# Shaping a nanobody against obscurin

Obscurin is a giant human muscle protein built largely from immunoglobulin-like domains. The target here is a single domain-sized piece of it, and the binder is a 122-residue nanobody.

Target sequence: GSSGSSGPVRFQEALKDLEVLEGGAATLRCVLSSVAAPVKWCYGNNVLRPGDKYSLRQEGAMLELVVRNLRPQDSGRYSCSFGDQTTSATLTVTALPSGPSSG

Starting nanobody: EVQLQASGGGLVQAGGSLRLSCAASGSPILLLESAWYRQSPGKERELVAKSNDGGTYYADSVKGRFTISNDAAKNTVDLQMNSLKPEDTAVYYCNAEFLVLRGGTWELENVWGQGTQVTVSS

Predicted structure:
């Protein structure tokens, strides 16, 4: 067994794959096992910076990435990292039907 | 408020070495990009070294002699300066771009540290 410590911070709740329609916003959420900072959010290999497109929120151990003005091009793999721990999920943004659709 | 504090400057003989350090203090931060600049009297501030997730950059005048490194656990940015020359004499400034947690939201900040004097005697 371990030497009596509670162990390092881990992701208690992982990111989950999310499917959404274009437009509006999507929220990717994960939870650490304890309050810890800083965390890093990535889209593929690119570190995300907050601004008009992305909001990076942290309330205690709960971590959220909000992706705004969703387009199908925003589809892909998003990840959240703390130290050497990482959780990833796929965001799928589906185009809106533009008229009659068999879709 | 996040502050950057540069240290490690001083007087050194040509061929010697110095290690500059730049420490961030304040709220929890994530360092995204760090840089060292230098300025000699009467000249414009010039970029010496830069580090981000895309890699590192060094000015041609310092390549092979200077090394930028980061310590994420301590939120510090170091510049190891080897084989120093009199033309390296300048005030050195650190600059960093980081995320800082304010009111439950991570915000982007760009901050300059105060300069530290490096003097290389011939």
């Amino acid at each position: 067994g371990s030497s009596g410590s509670s162990g390092p911070v881990r992701f208690q709740e992982a990111l989950k794959d999310l499917e959404v329609l274009e437009g509006g916003a999507a929220t990717l959420r994960c939870v650490l096992s304890s309050v810890a900072a800083p965390v890093k959010w990535c889209y593929g290999n690119n570190v995300l910076r907050p601004g008009d497109k992305y909001s990076l929120r942290q309330e205690g151990a709960m971590l959220e990435l909000v992706v705004r003005n969703l387009r199908p091009q925003d589809s892909g793999r998003y990840s959240c990292s703390f130290g050497d721990q990482t959780t990833s999920a796929t965001l799928t943004v589906t185009a809106l039907p533009s008229g009659p659709s068999s879709g | 408020e996040v502050q950057l504090q540069a240290s490690g400057g001083g007087l050194v003989q040509a061929g010697g070495s110095l290690r500059l350090s730049c420490a961030a203090s304040g709220s929890p931060i994530l360092l995204l990009e760090s840089a060292w600049y230098r300025q000699s009297p009467g000249k414009e501030r010039e970029l010496v070294a830069k580090s981000n997730d895309g890699g590192t950059y060094y000015a041609d005048s310092v390549k092979g002699r200077f090394t930028i490194s980061n310590d994420a656990a301590k939120n510090t940015v170091d510049l190891q300066m080897n084989s120093l020359k009199p033309e390296d004499t300048a005030v050195y400034y650190c600059n960093a771009e980081f995320l800082v947690l304010r009111g439950g939201t991570w915000e982007l900040e760009n901050v300059w540290g105060q300069g530290t004097q490096v003097t290389v005697s011939s």

Residues are numbered sequentially along each chain, without an antibody numbering scheme. All structures and outcomes here come from computation, and no affinity has been measured.

The site spans two loop segments of the target, A36 to V39 and N45 to P50, along with strand residues K40 and L56 to E59. In the starting model, the nanobody's CDR3 pairs with that last stretch through backbone hydrogen bonds, from binder G104 to target Q58 and from binder W106 to target L56. CDR1 sets L30 against the target's P38 and K40, while binder L32, E97 and L108 gather around target R49.

Each variant is built on the current lead, the best design so far, and compared with it. Substitutions always refer to the nanobody.

## CDR2 and the residues around R49

T56I changes a CDR2 threonine that has no consistent contact with the target. Predicted affinity is essentially unchanged. The isoleucine finds no partner either, so its extra hydrophobic surface probably has nothing to bury against. The starting design remains the current lead.

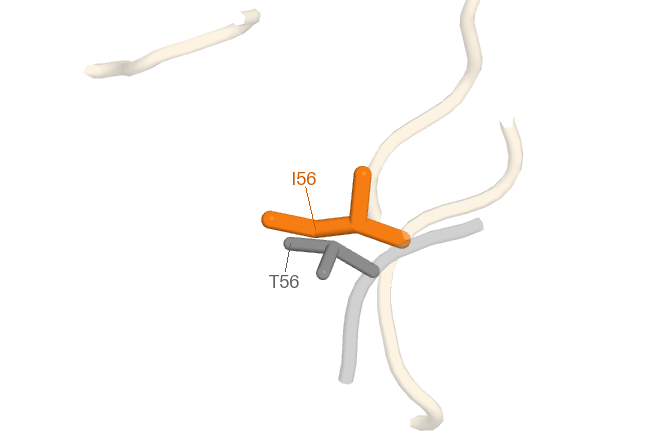
T56I, with no target residue near enough to draw; close-ups show the old side chain in gray, the new one in orange and target residues in blue. These views use one predicted model apiece and draw its polar contacts as dashes; a bond that most other predictions lack is treated as absent in the text.

E97D/E107L alters two acids in CDR3: E97 forms a salt bridge with target R49, and E107 only grazes target P50. The modelled interface holds steady. The shorter D97 still reaches R49, binder E33 adds another salt bridge to it, and L107 stays as peripheral as the glutamate was. Either acid at position 97 seems able to serve the arginine, but neither substitution is kept.

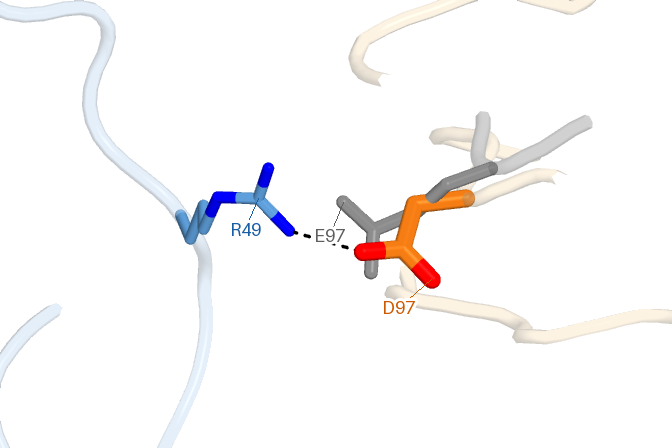
E97D beside target R49.

## CDR1 and CDR3 over the target's loops

In L30F/L101P, the CDR1 leucine lying against target P38 and K40 becomes phenylalanine, and a CDR3 leucine that brushes target Q58 becomes proline. The pair is predicted to destabilize the complex severely. F30 keeps K40 but loses P38, P101 makes no lasting contact, and binder L99 picks up target L56. The ring may fit poorly, or proline may distort CDR3; this variant cannot separate the two.

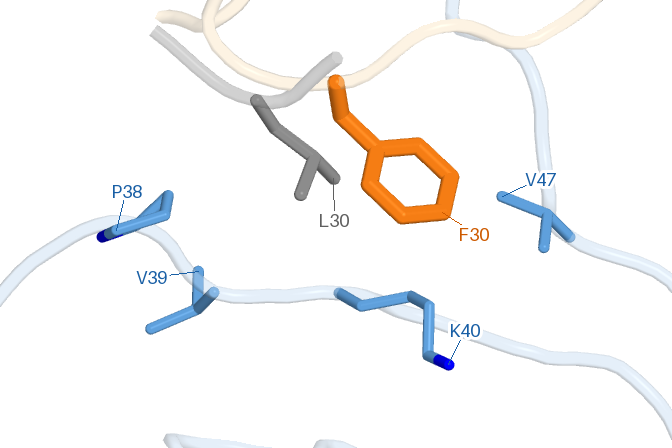
L30F with target P38, V39, K40 and V47.

L30F/L108Y combines the same substitution over P38 and K40 with a tyrosine in place of CDR3's L108, which rests against target R49. This is expected to be a much weaker binder. The model cannot place the nanobody reliably, so there are no new contacts to interpret. Two bulky rings may be more than the surface can accommodate, though either could be responsible.

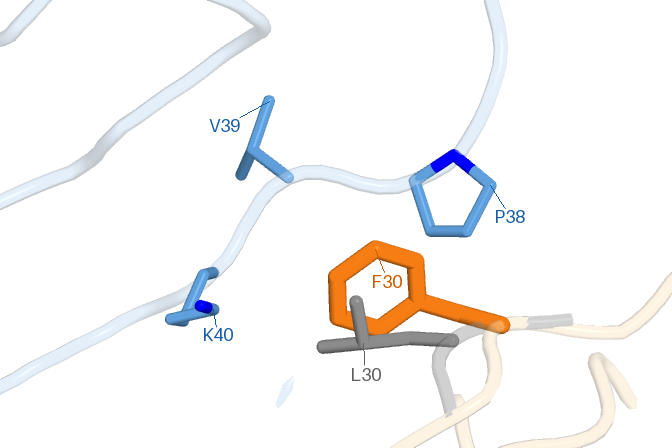
L30F shown with target P38, V39 and K40.

## Along the N45 to P50 loop

D53E lengthens a CDR2 acid that sits just within reach of target V47. Predicted affinity stays about level. The extra methylene lets E53 settle against V47, and binder L101 closes in on target Q58, but these contacts bring no evident gain and the substitution is dropped.

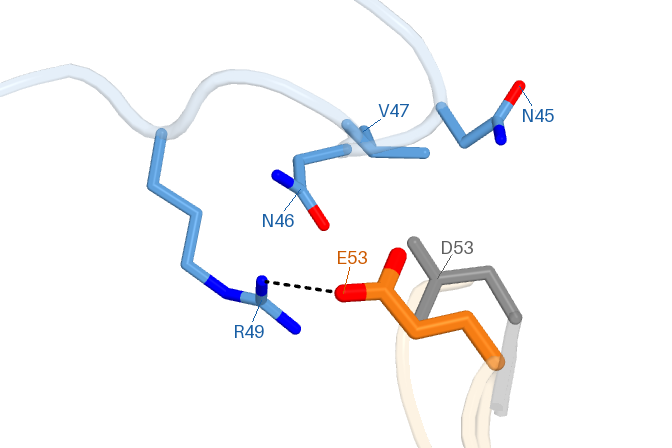
D53E near target N45, N46, V47 and R49.

L32Q puts a polar amide in place of a CDR1 leucine that leans on target R49. The modelled interface deteriorates. Q32 has no steady partner, and binder W106 loses its contact with target P38. Arginine carries its charge at the end of a hydrocarbon stem, and leucine is probably better than glutamine at covering that stem.

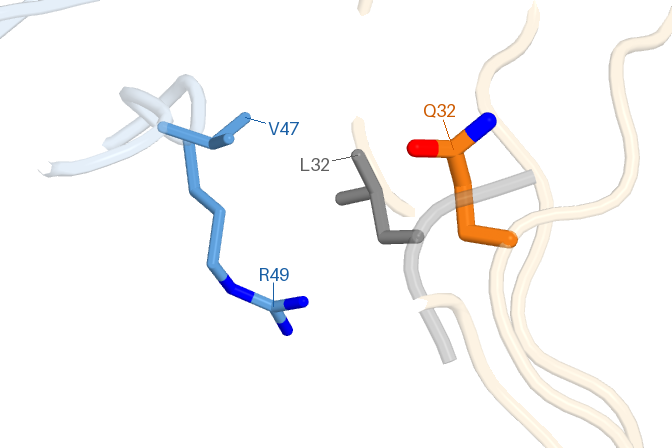
L32Q with target V47 and R49.

D53N/L108I removes the charge from the aspartate near target V47 and reshapes the leucine against target R49. The variant is expected to bind about as well as the current lead. N53 contacts V47 and hydrogen-bonds to the backbone of target N45, while I108 touches both R49 and P50. Both positions appear to tolerate conservative changes, and the starting design stays in place.

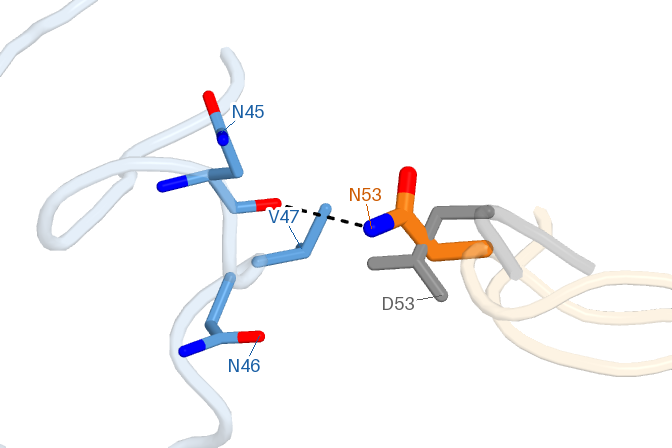
D53N beside target N45, N46 and V47.

## The strand edge and CDR2

G54K/W106V adds a side chain to a CDR2 glycine with no regular target contact and shrinks the large CDR3 tryptophan. Besides its backbone bond to target L56, W106 covers target A37, P38, L56 and Q58 and hydrogen-bonds to Q58. Predicted affinity is higher, and this variant becomes the current lead.

K54 now hydrogen-bonds to target N46. V106 keeps the backbone bond and still lies against L56 and Q58, while binder P28 reaches target A37 and binder L99 reaches P38. Valine favors strand geometry, and its smaller size may let neighboring residues close over the surface that tryptophan occupied. The new lysine bond could matter too, and neither substitution is tested alone.

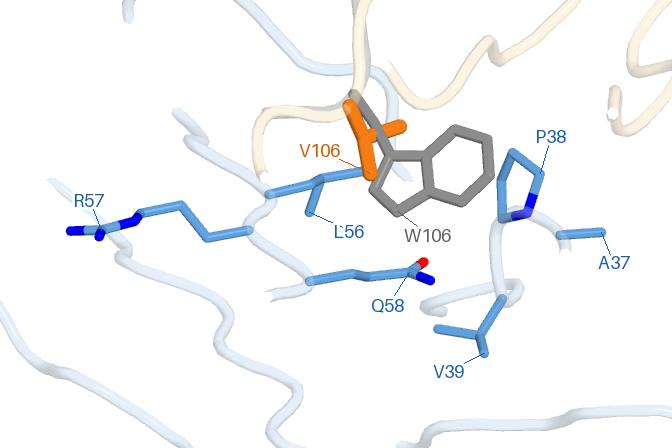
W106V with target A37, P38, V39, L56, R57 and Q58.

D53H/K54N changes two neighbors in CDR2. In the current lead, D53 lies against target V47 and hydrogen-bonds to its backbone, and K54 bonds to target N46. Together the substitutions are predicted to destabilize the complex greatly. Both hydrogen bonds vanish: H53 only rests on V47, and the shorter N54 skims N45 and N46. Binder P28 also loses target A37, and binder L30 and L99 lose P38, suggesting that a change in CDR2 can shift the fit across the site.

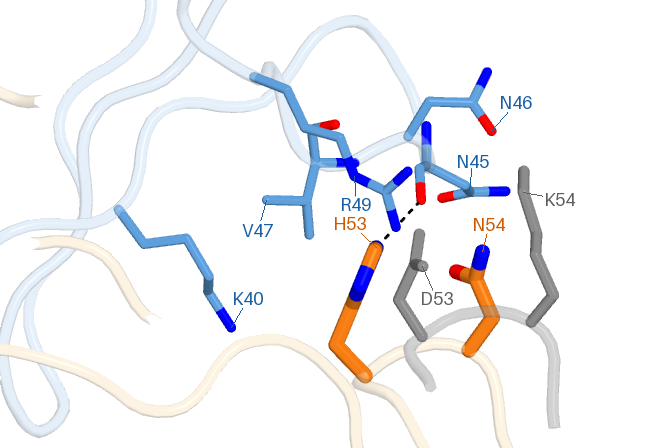
D53H and K54N among target K40, N45, N46, V47 and R49.

D53E is now tried in the G54K/W106V background, where the aspartate holds that backbone bond to target V47. There is no appreciable change in predicted affinity. E53 preserves both interactions with V47 and adds a salt bridge to target R49. An exposed ion pair may barely repay the cost of displacing water, particularly when the arginine already has an acidic partner. The current lead keeps D53.

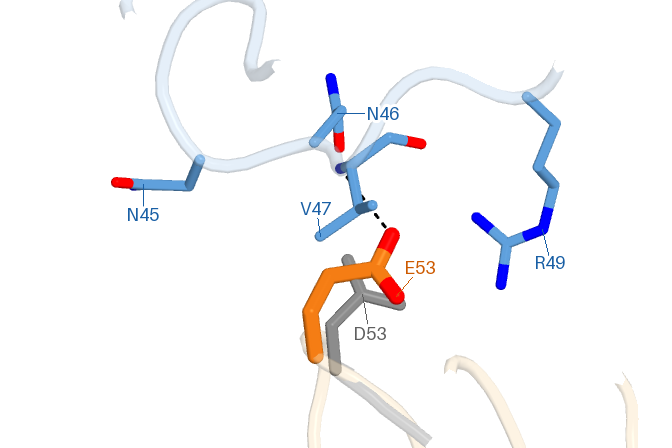
D53E in the G54K/W106V background, with target N45, N46, V47 and R49.

## The surface around P38

L101Q replaces a CDR3 leucine that, in the current lead, lies against both target P38 and Q58. The modelled interface deteriorates sharply. Q101 makes a hydrogen bond to the backbone of Q58 but gives up the leucine's packing. Although binder I29 moves onto P38, binder L99 leaves it and binder P28 loses target A37. The polar bond seems a poor exchange for nonpolar cover over the proline ring.

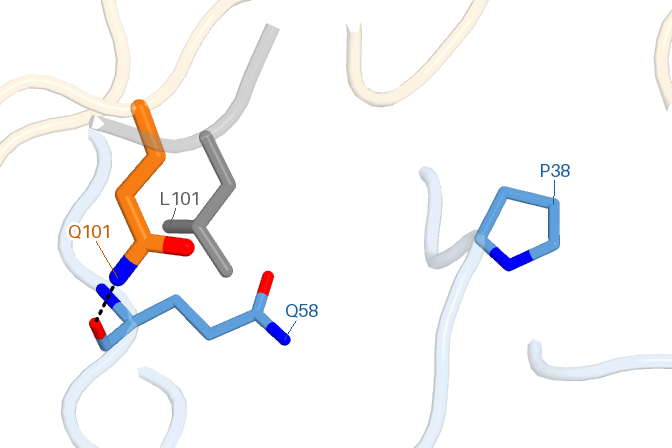
L101Q with target P38 and Q58.

L30F/L108F swaps two leucines for phenylalanines, one over target P38 and K40, the other over target R49 and P50. Predicted affinity is far lower. Both rings keep those partners, so their own contacts do not explain the drop. Elsewhere, binder L32 moves from R49 to V47 and binder D53 loses its backbone bond to V47, perhaps because the added bulk nudges the nanobody out of position.

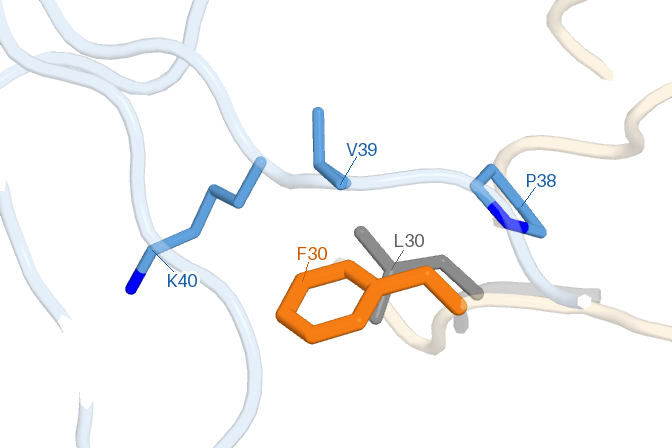
L30F in the G54K/W106V background, with target P38, V39 and K40.

L30Y changes only the leucine against target P38 and K40. The result is expected to be a much weaker binder. Y30 retains K40 alone, and binder L99 also comes away from P38. With no accompanying substitution, the loss can be assigned to position 30, where a long, flat ring probably fits less well than a compact, branched side chain.

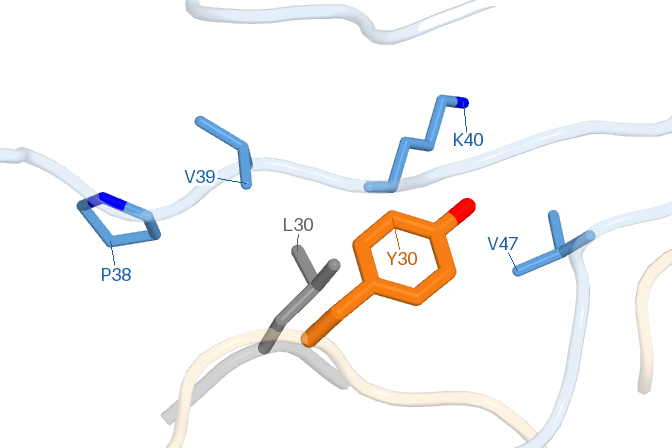
L30Y with target P38, V39, K40 and V47.

L30A/L99R trims that same leucine to a methyl group and puts arginine in place of CDR3's L99, which spans target P38 and P50. The combination is predicted to destabilize the complex heavily. No dependable binding arrangement emerges. Alanine might leave a gap, and arginine brings positive charge to a nonpolar spot on a surface already carrying K40 and R49, but their effects cannot be told apart.

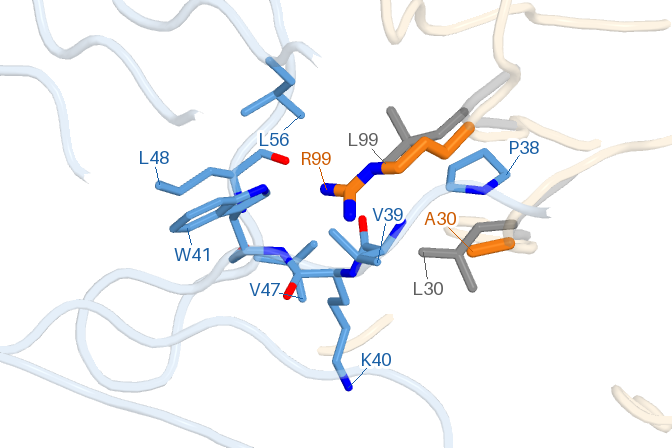
L99R and L30A laid onto the earlier design's pose, with target P38, V39, K40, W41, V47, L48 and L56.

L101R introduces a long, charged side chain where leucine meets target P38 and Q58. Predicted affinity falls a long way. R101 keeps only Q58, binder L30 and L99 both lose P38, and binder P28 loses A37. As with glutamine, a polar tip here appears to unsettle the whole nonpolar cluster.

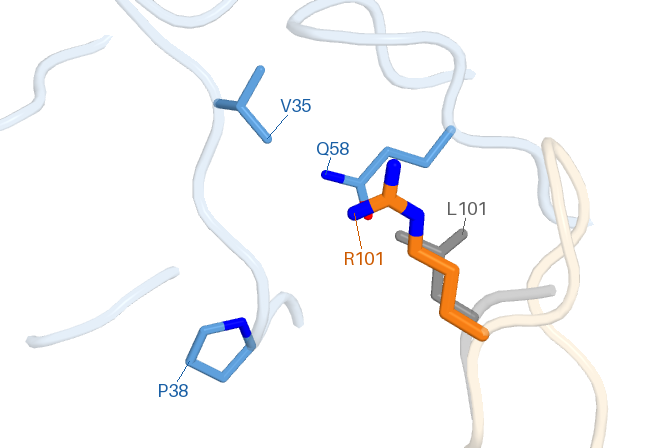
L101R near target V35, P38 and Q58.

L30W/G104Y enlarges both the leucine over target P38 and K40 and the CDR3 glycine whose backbone bonds to target Q58. The modelled interface deteriorates badly. Y104 preserves that bond and adds contact with target E59, but W30 touches only K40, and binder L99 slips off P38. The same contacts disappear with L30Y alone, which makes tryptophan the likelier cause without clearing Y104.

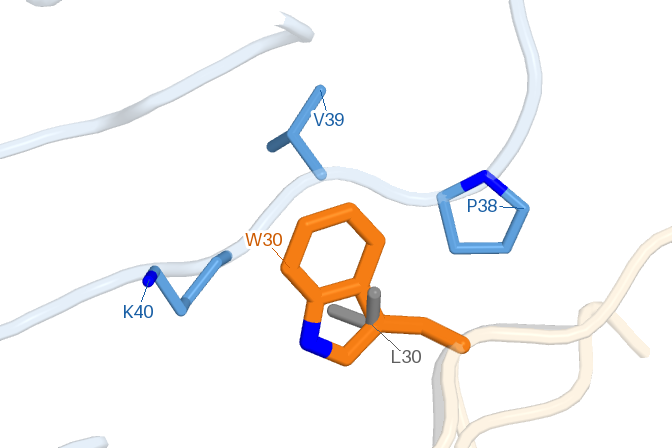
L30W with target P38, V39 and K40.

L101I moves the branch point of the side chain lying against target P38 and Q58, leaving its size the same. This variant is expected to be a stronger binder and becomes the current lead. I101 keeps both partners, and binder V106 gains contact with target R57. The contacts change little, so the reason is uncertain. Branching next to the backbone may steady CDR3 while preserving nonpolar cover over the proline.

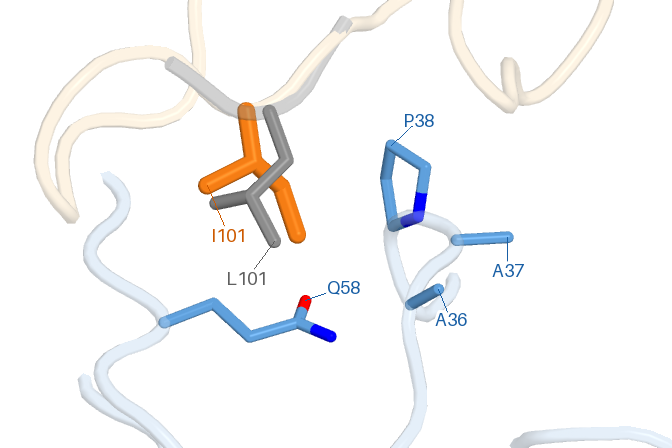
L101I with target A36, A37, P38 and Q58.

I101G removes the side chain touching target P38 and Q58 altogether. Predicted affinity is much lower. G101 has no persistent contact, binder P28 loses target A36 and A37, and binder L99 loses P38. The missing bulk, perhaps compounded by a more flexible loop, seems to deprive the neighboring residues of support. I101 stays.

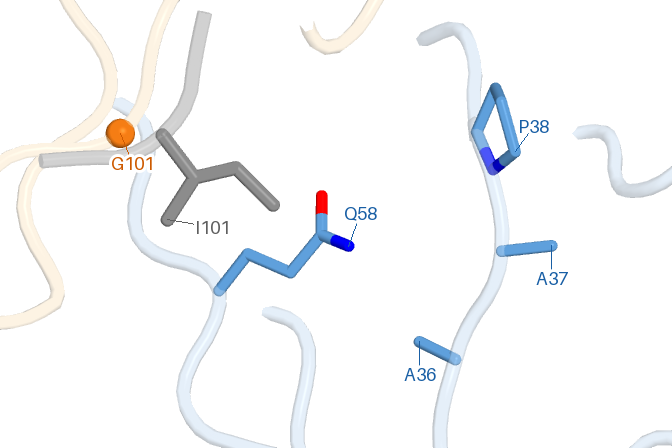
I101G with target A36, A37, P38 and Q58.

## The interface as a whole

The best design carries G54K/W106V/L101I. Its predicted affinity is far higher than that of the starting nanobody, and its interface is modelled with confidence.

Final nanobody: EVQLQASGGGLVQAGGSLRLSCAASGSPILLLESAWYRQSPGKERELVAKSNDKGTYYADSVKGRFTISNDAAKNTVDLQMNSLKPEDTAVYYCNAEFLVIRGGTVELENVWGQGTQVTVSS

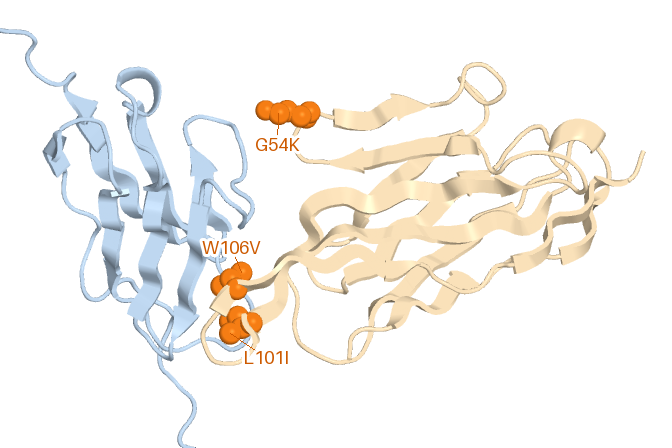
The final complex, with the target in pale blue, the nanobody in pale orange and the side chains that differ from the start as orange spheres.

Above all, the predictions favor a close aliphatic fit around target P38, supplied by binder L30, L99 and I101, with P28 alongside on target A36 and A37. Position 101 does best with isoleucine, followed by leucine, while glutamine, arginine and glycine each bring a large predicted loss. Position 30 is best left as leucine. Tyrosine alone is strongly disfavored there, as is every combination containing phenylalanine, tryptophan or alanine.

Along the target's strand, the favored design has backbone hydrogen bonds from binder G104 to Q58 and from V106 to L56. A compact valine suffices at 106, at least together with K54. Around target R49, the models favor an acid at binder position 97, leucine over glutamine at 32, and leucine or isoleucine at 108, where aromatic rings are tried only alongside L30F and remain unproven.

In CDR2, the preferred arrangement has an acid at 53 bonding to the backbone of target V47 and a lysine at 54 reaching target N46. Further salt bridges to R49 bring no predicted gain, and neither does added hydrophobicity at binder position 56, away from the site. The changes to avoid most are those that crowd the cluster around P38, hollow it out or make it polar.